Antibody Fv variants against a HicA family toxin

The target is a type II toxin-antitoxin system HicA family toxin from an unclassified Bifidobacterium.

Target sequence: MVQRKLLIKQIRKEAKTKGVKFYHRRQGGNHEIYYLNNRMIPIPRHKEIAKHQAEMIMKEVASALERKDTQ

Starting Fv, with heavy chain (HC) and light chain (LC) each numbered sequentially: VH: QVQLQESGPGLVKPSQTLSLTCSFSGFSFRNILIAVGWIRQPSGKGLEWLAYIDAEDKKNYNPSLKSRLTISKDTSKNQVSLKITSVTAADTAVYFCARSYLDKPLYWGQGTLVTVSS VL: DIQMTQSTSSLSASVGDRVTITCRASQRISNDLAWYQQKPGKAVKLLIYYASYLRSGVPSRFSGSGSGTDYTLTISSLQQEDFATYFCQQGYSTVWTFGQGTKLEIK

Folding the sequences together gives this model.
Amino acid sequence: MVQRKLLIKQIRKEAKTKGVKFYHRRQGGNHEIYYLNNRMIPIPRHKEIAKHQAEMIMKEVASALERKDTQ
Amino acid sequence: QVQLQESGPGLVKPSQTLSLTCSFSGFSFRNILIAVGWIRQPSGKGLEWLAYIDAEDKKNYNPSLKSRLTISKDTSKNQVSLKITSVTAADTAVYFCARSYLDKPLYWGQGTLVTVSS
Amino acid sequence: DIQMTQSTSSLSASVGDRVTITCRASQRISNDLAWYQQKPGKAVKLLIYYASYLRSGVPSRFSGSGSGTDYTLTISSLQQEDFATYFCQQGYSTVWTFGQGTKLEIK
């Protein structure tokens, strides 16, 4: 499991490095909705997030920032 | 490109402290989802995880060895170090450092052989 | 500790064979399982993560499957460069553990 706050902290760091705004706009059910470079990034509300979900979120973040793979 | 390289003493006498250094390039501890850790392999045997350290200086140790292990990092030098106290012949192994992402080591060094012998 | 067991320590096969390597966890690990390839003199290479996800740049003849406690790595058509030792690893707990390895040898 990964703490949700650490995941969000990492996303904010990557957005800052690229000069891209990362902001919260809540719409809908079991996820809080964030935006990054005009891309919707749904993040689970749970305090801890499964590692495979965290990795898929970070891949979506990299895509939204036009980064290559996180390798 | 991500690279890691281990350096160690080659030969250590029993009861001494083994000191290992992992020098890395192509990344830094800016990503809080990564860690750098140590895994060892005795000749002809499997892999044994020893320890890892993350960007926030959180340290995790193999419980069976924890009393003998110290991991640390020097972010200014891009180095992670491991010390193993009171070594015996059972500590003879190839020692790898690796960068993990979410608890899976993705990038590994080539390893350095350490032999514990009188 | 979560013990990872690879019951076959060595396996002989020919180029073109379909090869299956198994790994069993001592408890359920929620598919938090990785497969690694080790060759002498080379860095260890991650092949598969989360039981079934292929790492970018790994040939598609490699696949992973399984759930619960039982996991498999499959090589659909063995190539000469695939002769190596393969390890499974769980990352479910904060204590990483590896299987003992399965050496894949040329027949």
């Amino acid at each position: 499991m990964v703490q949700r706050k650490l995941l969000i902290k990492q996303i904010r760091k990557e957005a800052k490095t690229k000069g891209v705004k990362f902001y919260h706009r809540r719409q809908g059910g079991n996820h809080e909705i964030y935006y990054l470079n005009n891309r919707m990034i749904p993040i689970p509300r749970h305090k801890e997030i499964a590692k495979h979900q965290a990795e898929m979120i970070m891949k979506e973040v990299a895509s939204a920032l036009e980064r290559k793979d996180t390798q | 490109q991500v690279q890691l390289q281990e350096s160690g003493p080659g030969l250590v006498k029993p009861s001494q402290t083994l000191s290992l250094t992992c020098s890395f390039s192509g990344f830094s501890f800016r990503n809080i989802l990564i860690a750098v850790g140590w895994i060892r392999q005795p000749s002809g045997k499997g892999l044994e995880w020893l320890a890892y350290i993350d960007a926030e200086d959180k340290k995790n140790y193999n419980p069976s060895l924890k009393s003998r292990l110290t991991i640390s990092k020097d972010t200014s030098k891009n180095q992670v170090s491991l010390k193993i106290t009171s070594v015996t012949a059972a500590d003879t192994a190839v020692y790898f450092c690796a960068r993990s992402y979410l608890d899976k080591p993705l990038y590994w060094g080539q390893g350095t052989l350490v032999t514990v012998s009188s | 500790d979560i013990q990872m067991t690879q019951s076959t320590s060595s396996l002989s096969a020919s180029v073109g064979d379909r090869v299956t390597i198994t790994c069993r966890a001592s408890q359920r690990i929620s598919n938090d399982l990785a497969w690694y390839q080790q060759k002498p003199g080379k860095a260890v290479k991650l092949l598969i993560y989360y039981a079934s996800y292929l790492r970018s740049g790994v040939p598609s003849r490699f696949s992973g499957s399984g759930s619960g406690t039982d996991y498999t790595l499959t090589i659909s058509s063995l190539q000469q460069e695939d002769f190596a030792t393969y390890f499974c690893q769980q990352g479910y707990s904060t204590v990483w553990t590896f299987g003992q390895g399965t050496k894949l040898e040329i027949k």

All structures here come from modelling, and every effect on binding is predicted from them rather than measured.

Q: LC Ser30, in CDR-L1, makes no lasting contact with the target. What does LC S30G do?

A: Predicted binding is essentially unchanged. Glycine does not engage the target either, so the serine side chain probably contributes little. The starting design remains the current lead.

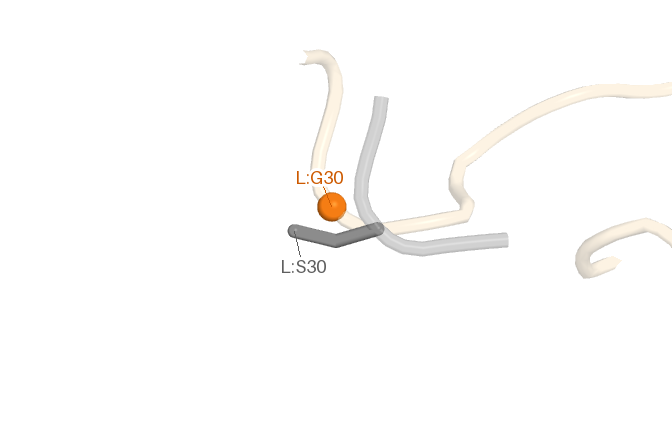
LC S30G has no target residue near enough to draw; in the close-ups, old side chains are gray, new ones orange and target residues blue. Throughout, dashed lines are the polar contacts of just the one model drawn; some don't hold up in repeat predictions, and the text doesn't count them.

Q: LC Gly91, in CDR-L3, hydrogen-bonds through its backbone to target Lys51. How does LC G91F fare?

A: It ranks better and becomes the current lead. Phenylalanine keeps the backbone bond and also rests against target Lys51, which gains a hydrogen bond from the LC Tyr92 backbone. HC Leu33 now reaches target Leu6, and HC Leu102 reaches target Val2. The salt bridge from LC Asp32 to target Lys51 is lost, as is the hydrogen bond from LC Tyr49 to target Lys59. A ring suits the hydrocarbon stem of lysine, and the added contacts plausibly outweigh these losses.

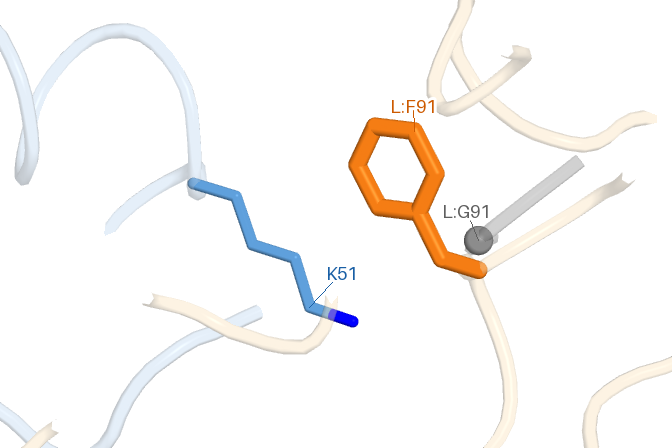
LC G91F is shown with target Lys51.

Q: HC Tyr101, in CDR-H3, lies against Glu55 on a target helix. What happens with HC Y101K?

A: The variant ranks far worse, and the modelling finds no reliable pose for it. Lysine might be expected to pair with glutamate, but the broad ring probably supplies a fit that a flexible charged chain cannot.

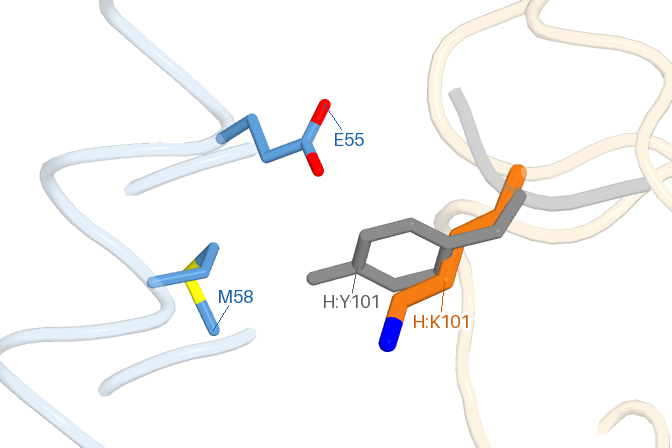
HC Y101K is shown with target Glu55 and Met58.

Q: LC Tyr49, a framework residue, only grazes target Glu55 and Lys59 in the current lead. What is the effect of LC Y49E?

A: Predicted binding is much stronger, and this variant becomes the current lead. The contacts do not explain the gain. The new glutamate sits near the like charge of target Glu55, while HC Leu102 loses its packing with target Val2 and Ala54, and HC Asp103 its packing with target Lys51. An acid might suit this lysine-rich target overall, but that is conjecture.

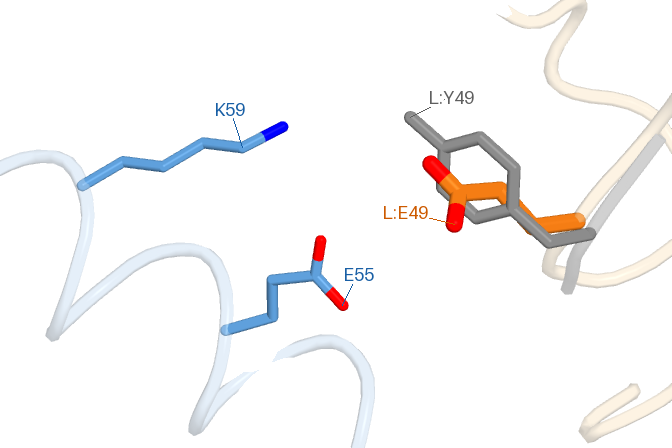
LC Y49E appears with target Glu55 and Lys59.

Q: LC Tyr50, in CDR-L2, nestles against target Lys51, His52 and Glu55, hydrogen-bonding to that glutamate and to the lysine's backbone. How does LC Y50R compare?

A: It is strongly disfavored by the calculation, which cannot place the complex with confidence. Tyrosine offers a flat surface and a hydroxyl together. Arginine probably cannot reproduce that geometry, and it would bring positive charge close to target Lys51.

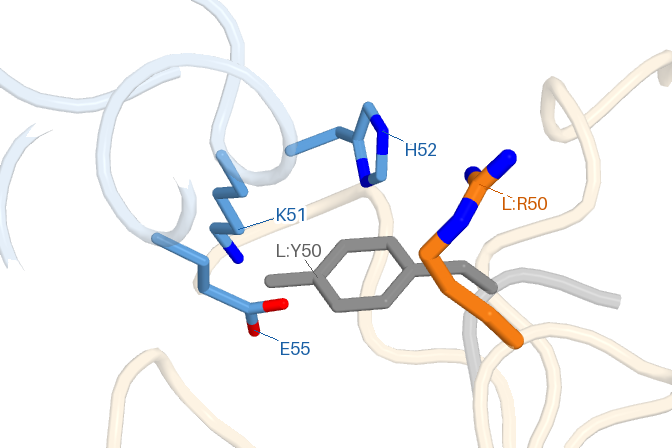
LC Y50R is drawn with target Lys51, His52 and Glu55.

Q: HC Leu33, in CDR-H1, touches the helical target residues Leu6, Gln10 and Met58. What follows from HC L33K?

A: Predicted binding is far weaker, with no dependable structure to inspect. The patch is largely nonpolar, so a likely cost is pulling a charged amine out of water without giving it a partner.

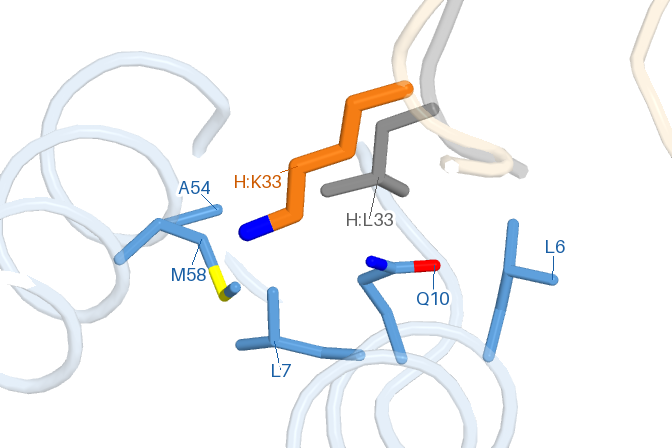
HC L33K is laid onto the current lead's pose, with target Leu6, Leu7, Gln10, Ala54 and Met58.

Q: With HC Leu33 still against target Leu6, Gln10 and Met58, what about HC L33Y?

A: This ranks far worse than the current lead, and its binding geometry is uncertain. The patch may have no room for tyrosine's full length, or no way to satisfy the hydroxyl at its tip.

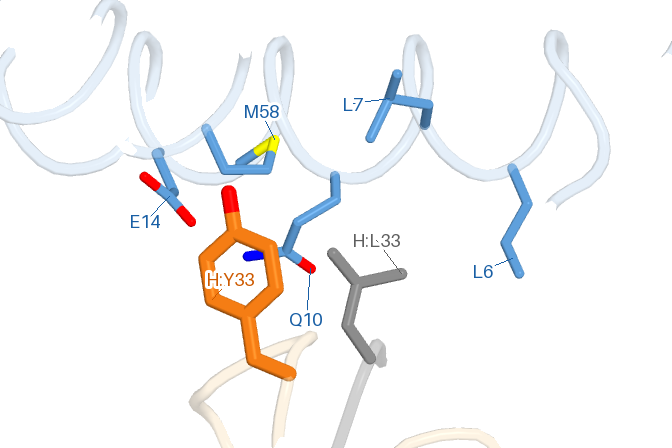
HC L33Y is overlaid on the current lead's pose, with target Leu6, Leu7, Gln10, Glu14 and Met58.

Q: Return to HC Tyr101 and its contact with target Glu55. Where does HC Y101R rank?

A: Far below the current lead, and no convincing arrangement of the complex emerges. Arginine has a flat, charged end that often pairs well with glutamate. Taken with the lysine variant, the result suggests that positive charge is no substitute for the ring here.

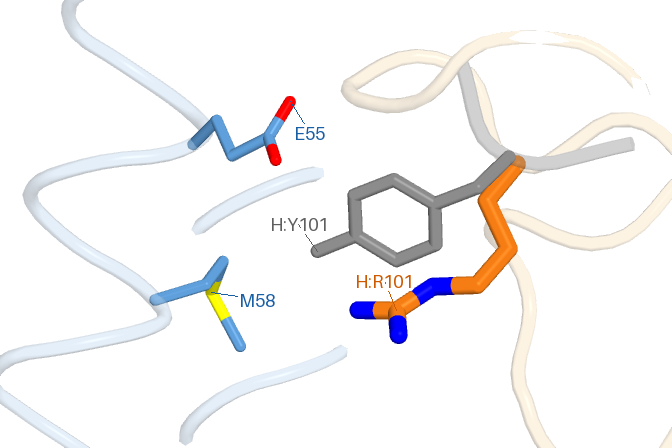
HC Y101R is placed on the current lead's pose, with target Glu55 and Met58.

Q: HC Glu56, in CDR-H2, forms a salt bridge with Lys9 on a target helix. What does HC E56L do to the complex?

A: It is predicted to destabilize the complex greatly. Leucine finds no stable partner on the target, and HC Leu33 loses touch with target Leu6. The charge pair probably helps hold the heavy chain against this helix, a job that a hydrocarbon side chain cannot take over.

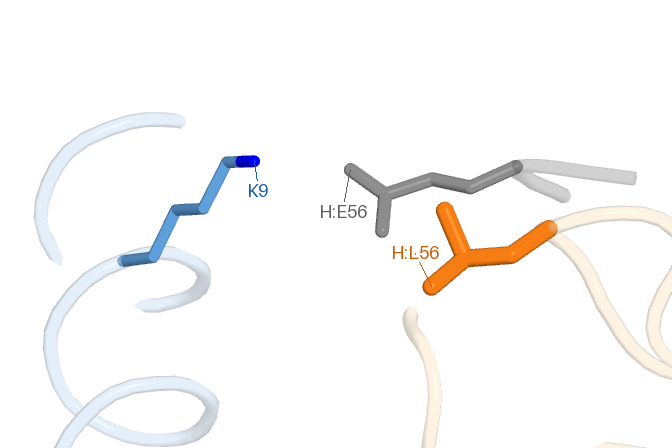
HC E56L is shown with target Lys9.

Q: HC Leu102, in CDR-H3, leans on target Glu55. How does the calculation treat HC L102D?

A: The mutation is computed to be highly unfavorable and yields no trustworthy pose. Aspartate removes nonpolar surface and may be repelled by target Glu55. Since LC Glu49 is favored near the same target residue, charge alone is an incomplete explanation, and the lost packing or exact placement probably matters too.

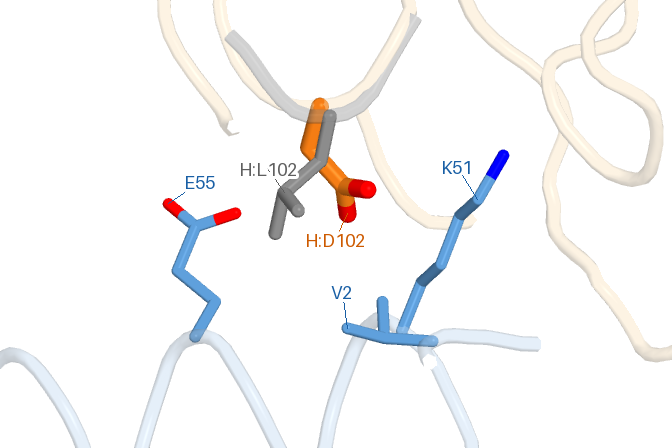
HC L102D is laid onto the current lead's pose, with target Val2, Lys51 and Glu55.

Q: Consider again HC Leu33, next to target Leu6, Gln10 and Met58. What comes of HC L33F?

A: The variant ranks about level with the current lead, which keeps its leucine. Phenylalanine retains target Gln10 and Met58 and trades target Leu6 for Val2 and Leu7, while HC Ile32 loses contact with target Lys9. The site apparently accepts a nonpolar ring, which points to the hydroxyl as tyrosine's likely problem.

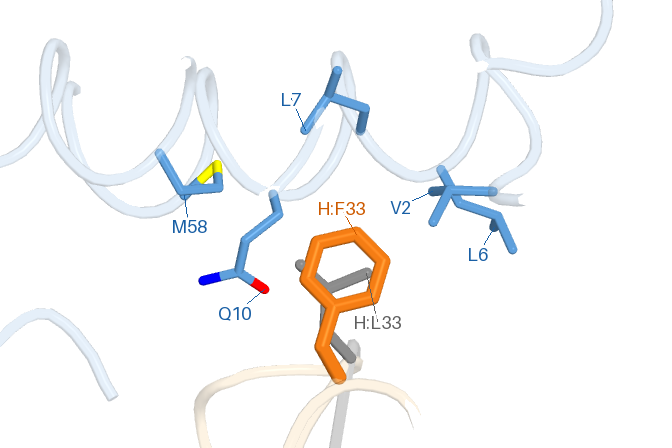
HC L33F appears with target Val2, Leu6, Leu7, Gln10 and Met58.

Q: LC Asp32, in CDR-L1, touches target Lys51, though without a salt bridge in the current lead. What is the result of LC D32L?

A: Predicted binding becomes much weaker. Leucine still touches target Lys51, so the contacts alone do not account for the drop. A negative charge near that lysine may be valuable even without a direct bridge.

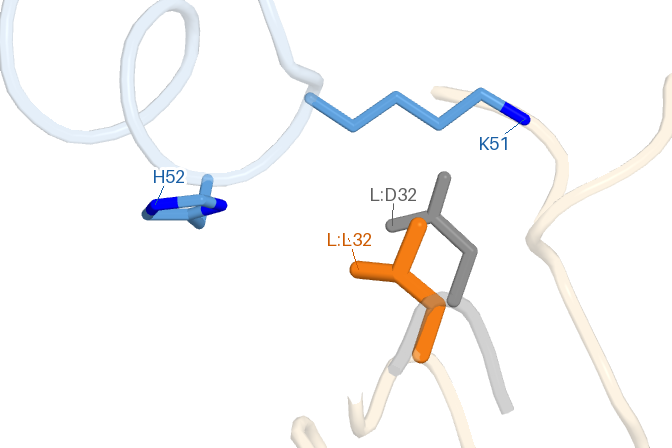
LC D32L is drawn with target Lys51 and His52.

Q: HC Lys104, in CDR-H3, makes a salt bridge with target Glu55. How does HC K104R perform?

A: The calculation disfavors it heavily and leaves the pose unresolved. The charge is preserved, so shape is the likelier cause. Arginine's wider, longer end may not fit where HC Tyr101, HC Leu102 and LC Tyr50 also gather around target Glu55.

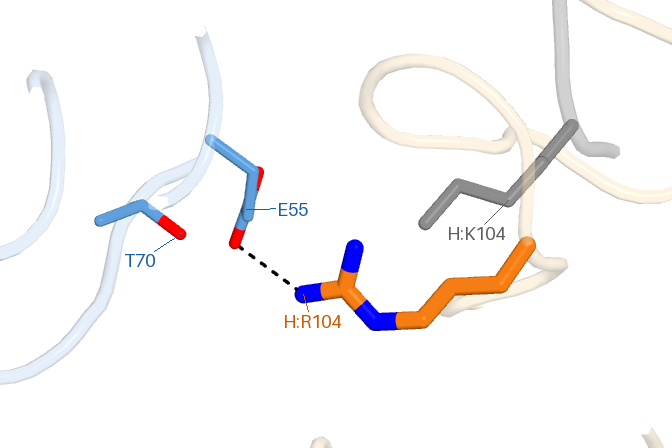
HC K104R is shown with target Glu55 and Thr70.

Q: HC Val36, in CDR-H1, has no persistent contact with the target. What does HC V36I do?

A: It is predicted to stabilize the complex, and it joins LC G91F + Y49E in the current lead. Isoleucine makes no regular target contact either, so the interface offers no direct explanation. The extra methylene may improve packing within the antibody and support the binding loops.

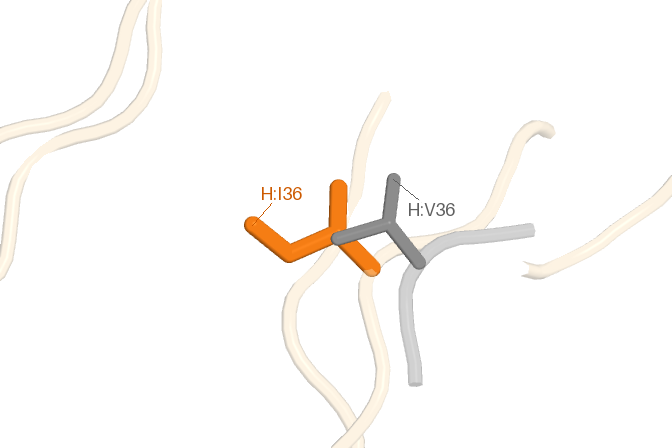
HC V36I is shown with no target residue close enough to draw.

Q: In the current lead, HC Tyr101 touches both target Glu55 and the target loop residue Gln71. What happens with HC Y101H?

A: The variant ranks worse. Histidine stays against target Glu55 but no longer contacts target Gln71. Its smaller ring seems to do only part of tyrosine's job.

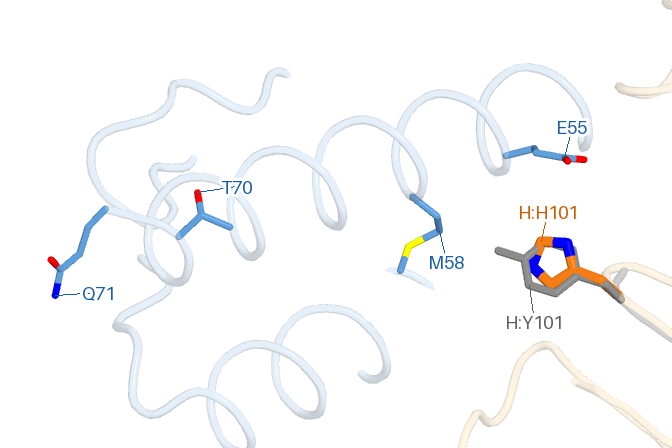
HC Y101H appears with target Glu55, Met58, Thr70 and Gln71.

Q: Starting from the same HC Tyr101, against target Glu55 and Gln71, how does HC Y101S fare?

A: It is computed to be very unfavorable, and the modelling does not settle on a credible complex. Serine keeps a hydroxyl but lacks the ring and its reach. The variants at this position together suggest a need for a large aromatic side chain.

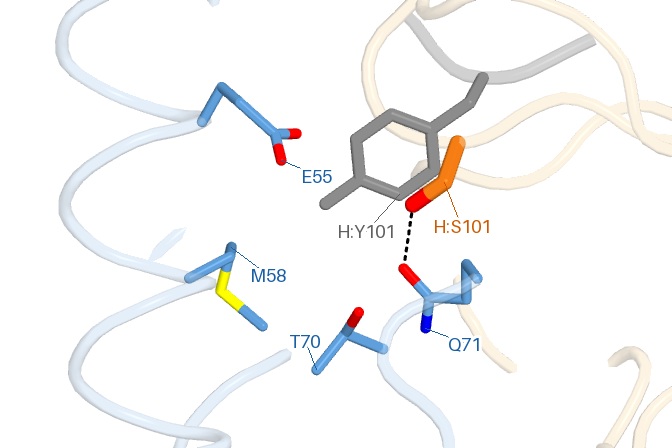
HC Y101S is drawn with target Glu55, Met58, Thr70 and Gln71.

The best design overall carries LC G91F + LC Y49E + HC V36I. It ranks far better than the start, and its interface is modelled with confidence.

Final sequence: VH: QVQLQESGPGLVKPSQTLSLTCSFSGFSFRNILIAIGWIRQPSGKGLEWLAYIDAEDKKNYNPSLKSRLTISKDTSKNQVSLKITSVTAADTAVYFCARSYLDKPLYWGQGTLVTVSS VL: DIQMTQSTSSLSASVGDRVTITCRASQRISNDLAWYQQKPGKAVKLLIEYASYLRSGVPSRFSGSGSGTDYTLTISSLQQEDFATYFCQQFYSTVWTFGQGTKLEIK

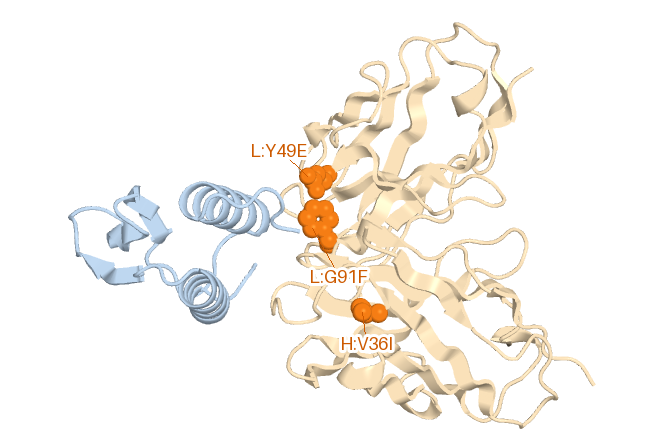
The whole final complex is shown with the target pale blue, the binder pale orange and the side chains that differ from the start as orange spheres.

What does this target want from a binder? The predictions favor surrounding target Lys51 and Glu55 with both packing and well-placed charges. At target Glu55, they favor a lysine salt bridge from HC 104, tyrosines at HC 101 and LC 50, and nonpolar leucine at HC 102. At target Lys51, the best model has a salt bridge from HC Asp103, the acid of LC Asp32 alongside, and hydrogen bonds from LC Tyr50 and the LC Phe91 backbone.

On the target helix bearing Leu6, Lys9 and Gln10, the predictions favor an acid at HC 56 and a nonpolar leucine or phenylalanine at HC 33, with HC Ile32 packing beside it. Target Gln71 is held by HC Arg99, HC Tyr101, HC Leu106 and LC Arg55, of which only the tyrosine is varied here. The calculation also prefers phenylalanine to glycine at LC 91 and, for less evident reasons, glutamate at LC 49 and isoleucine at HC 36.

The predictions disfavor replacing HC Tyr101 or LC Tyr50 with a positive side chain, shrinking HC Tyr101, putting a charged or hydroxyl tip at HC 33, placing aspartate at HC 102, and swapping the acids at HC 56 or LC 32 for leucine. At HC 104 they disfavor even arginine, so the side chain's shape appears to matter along with its charge.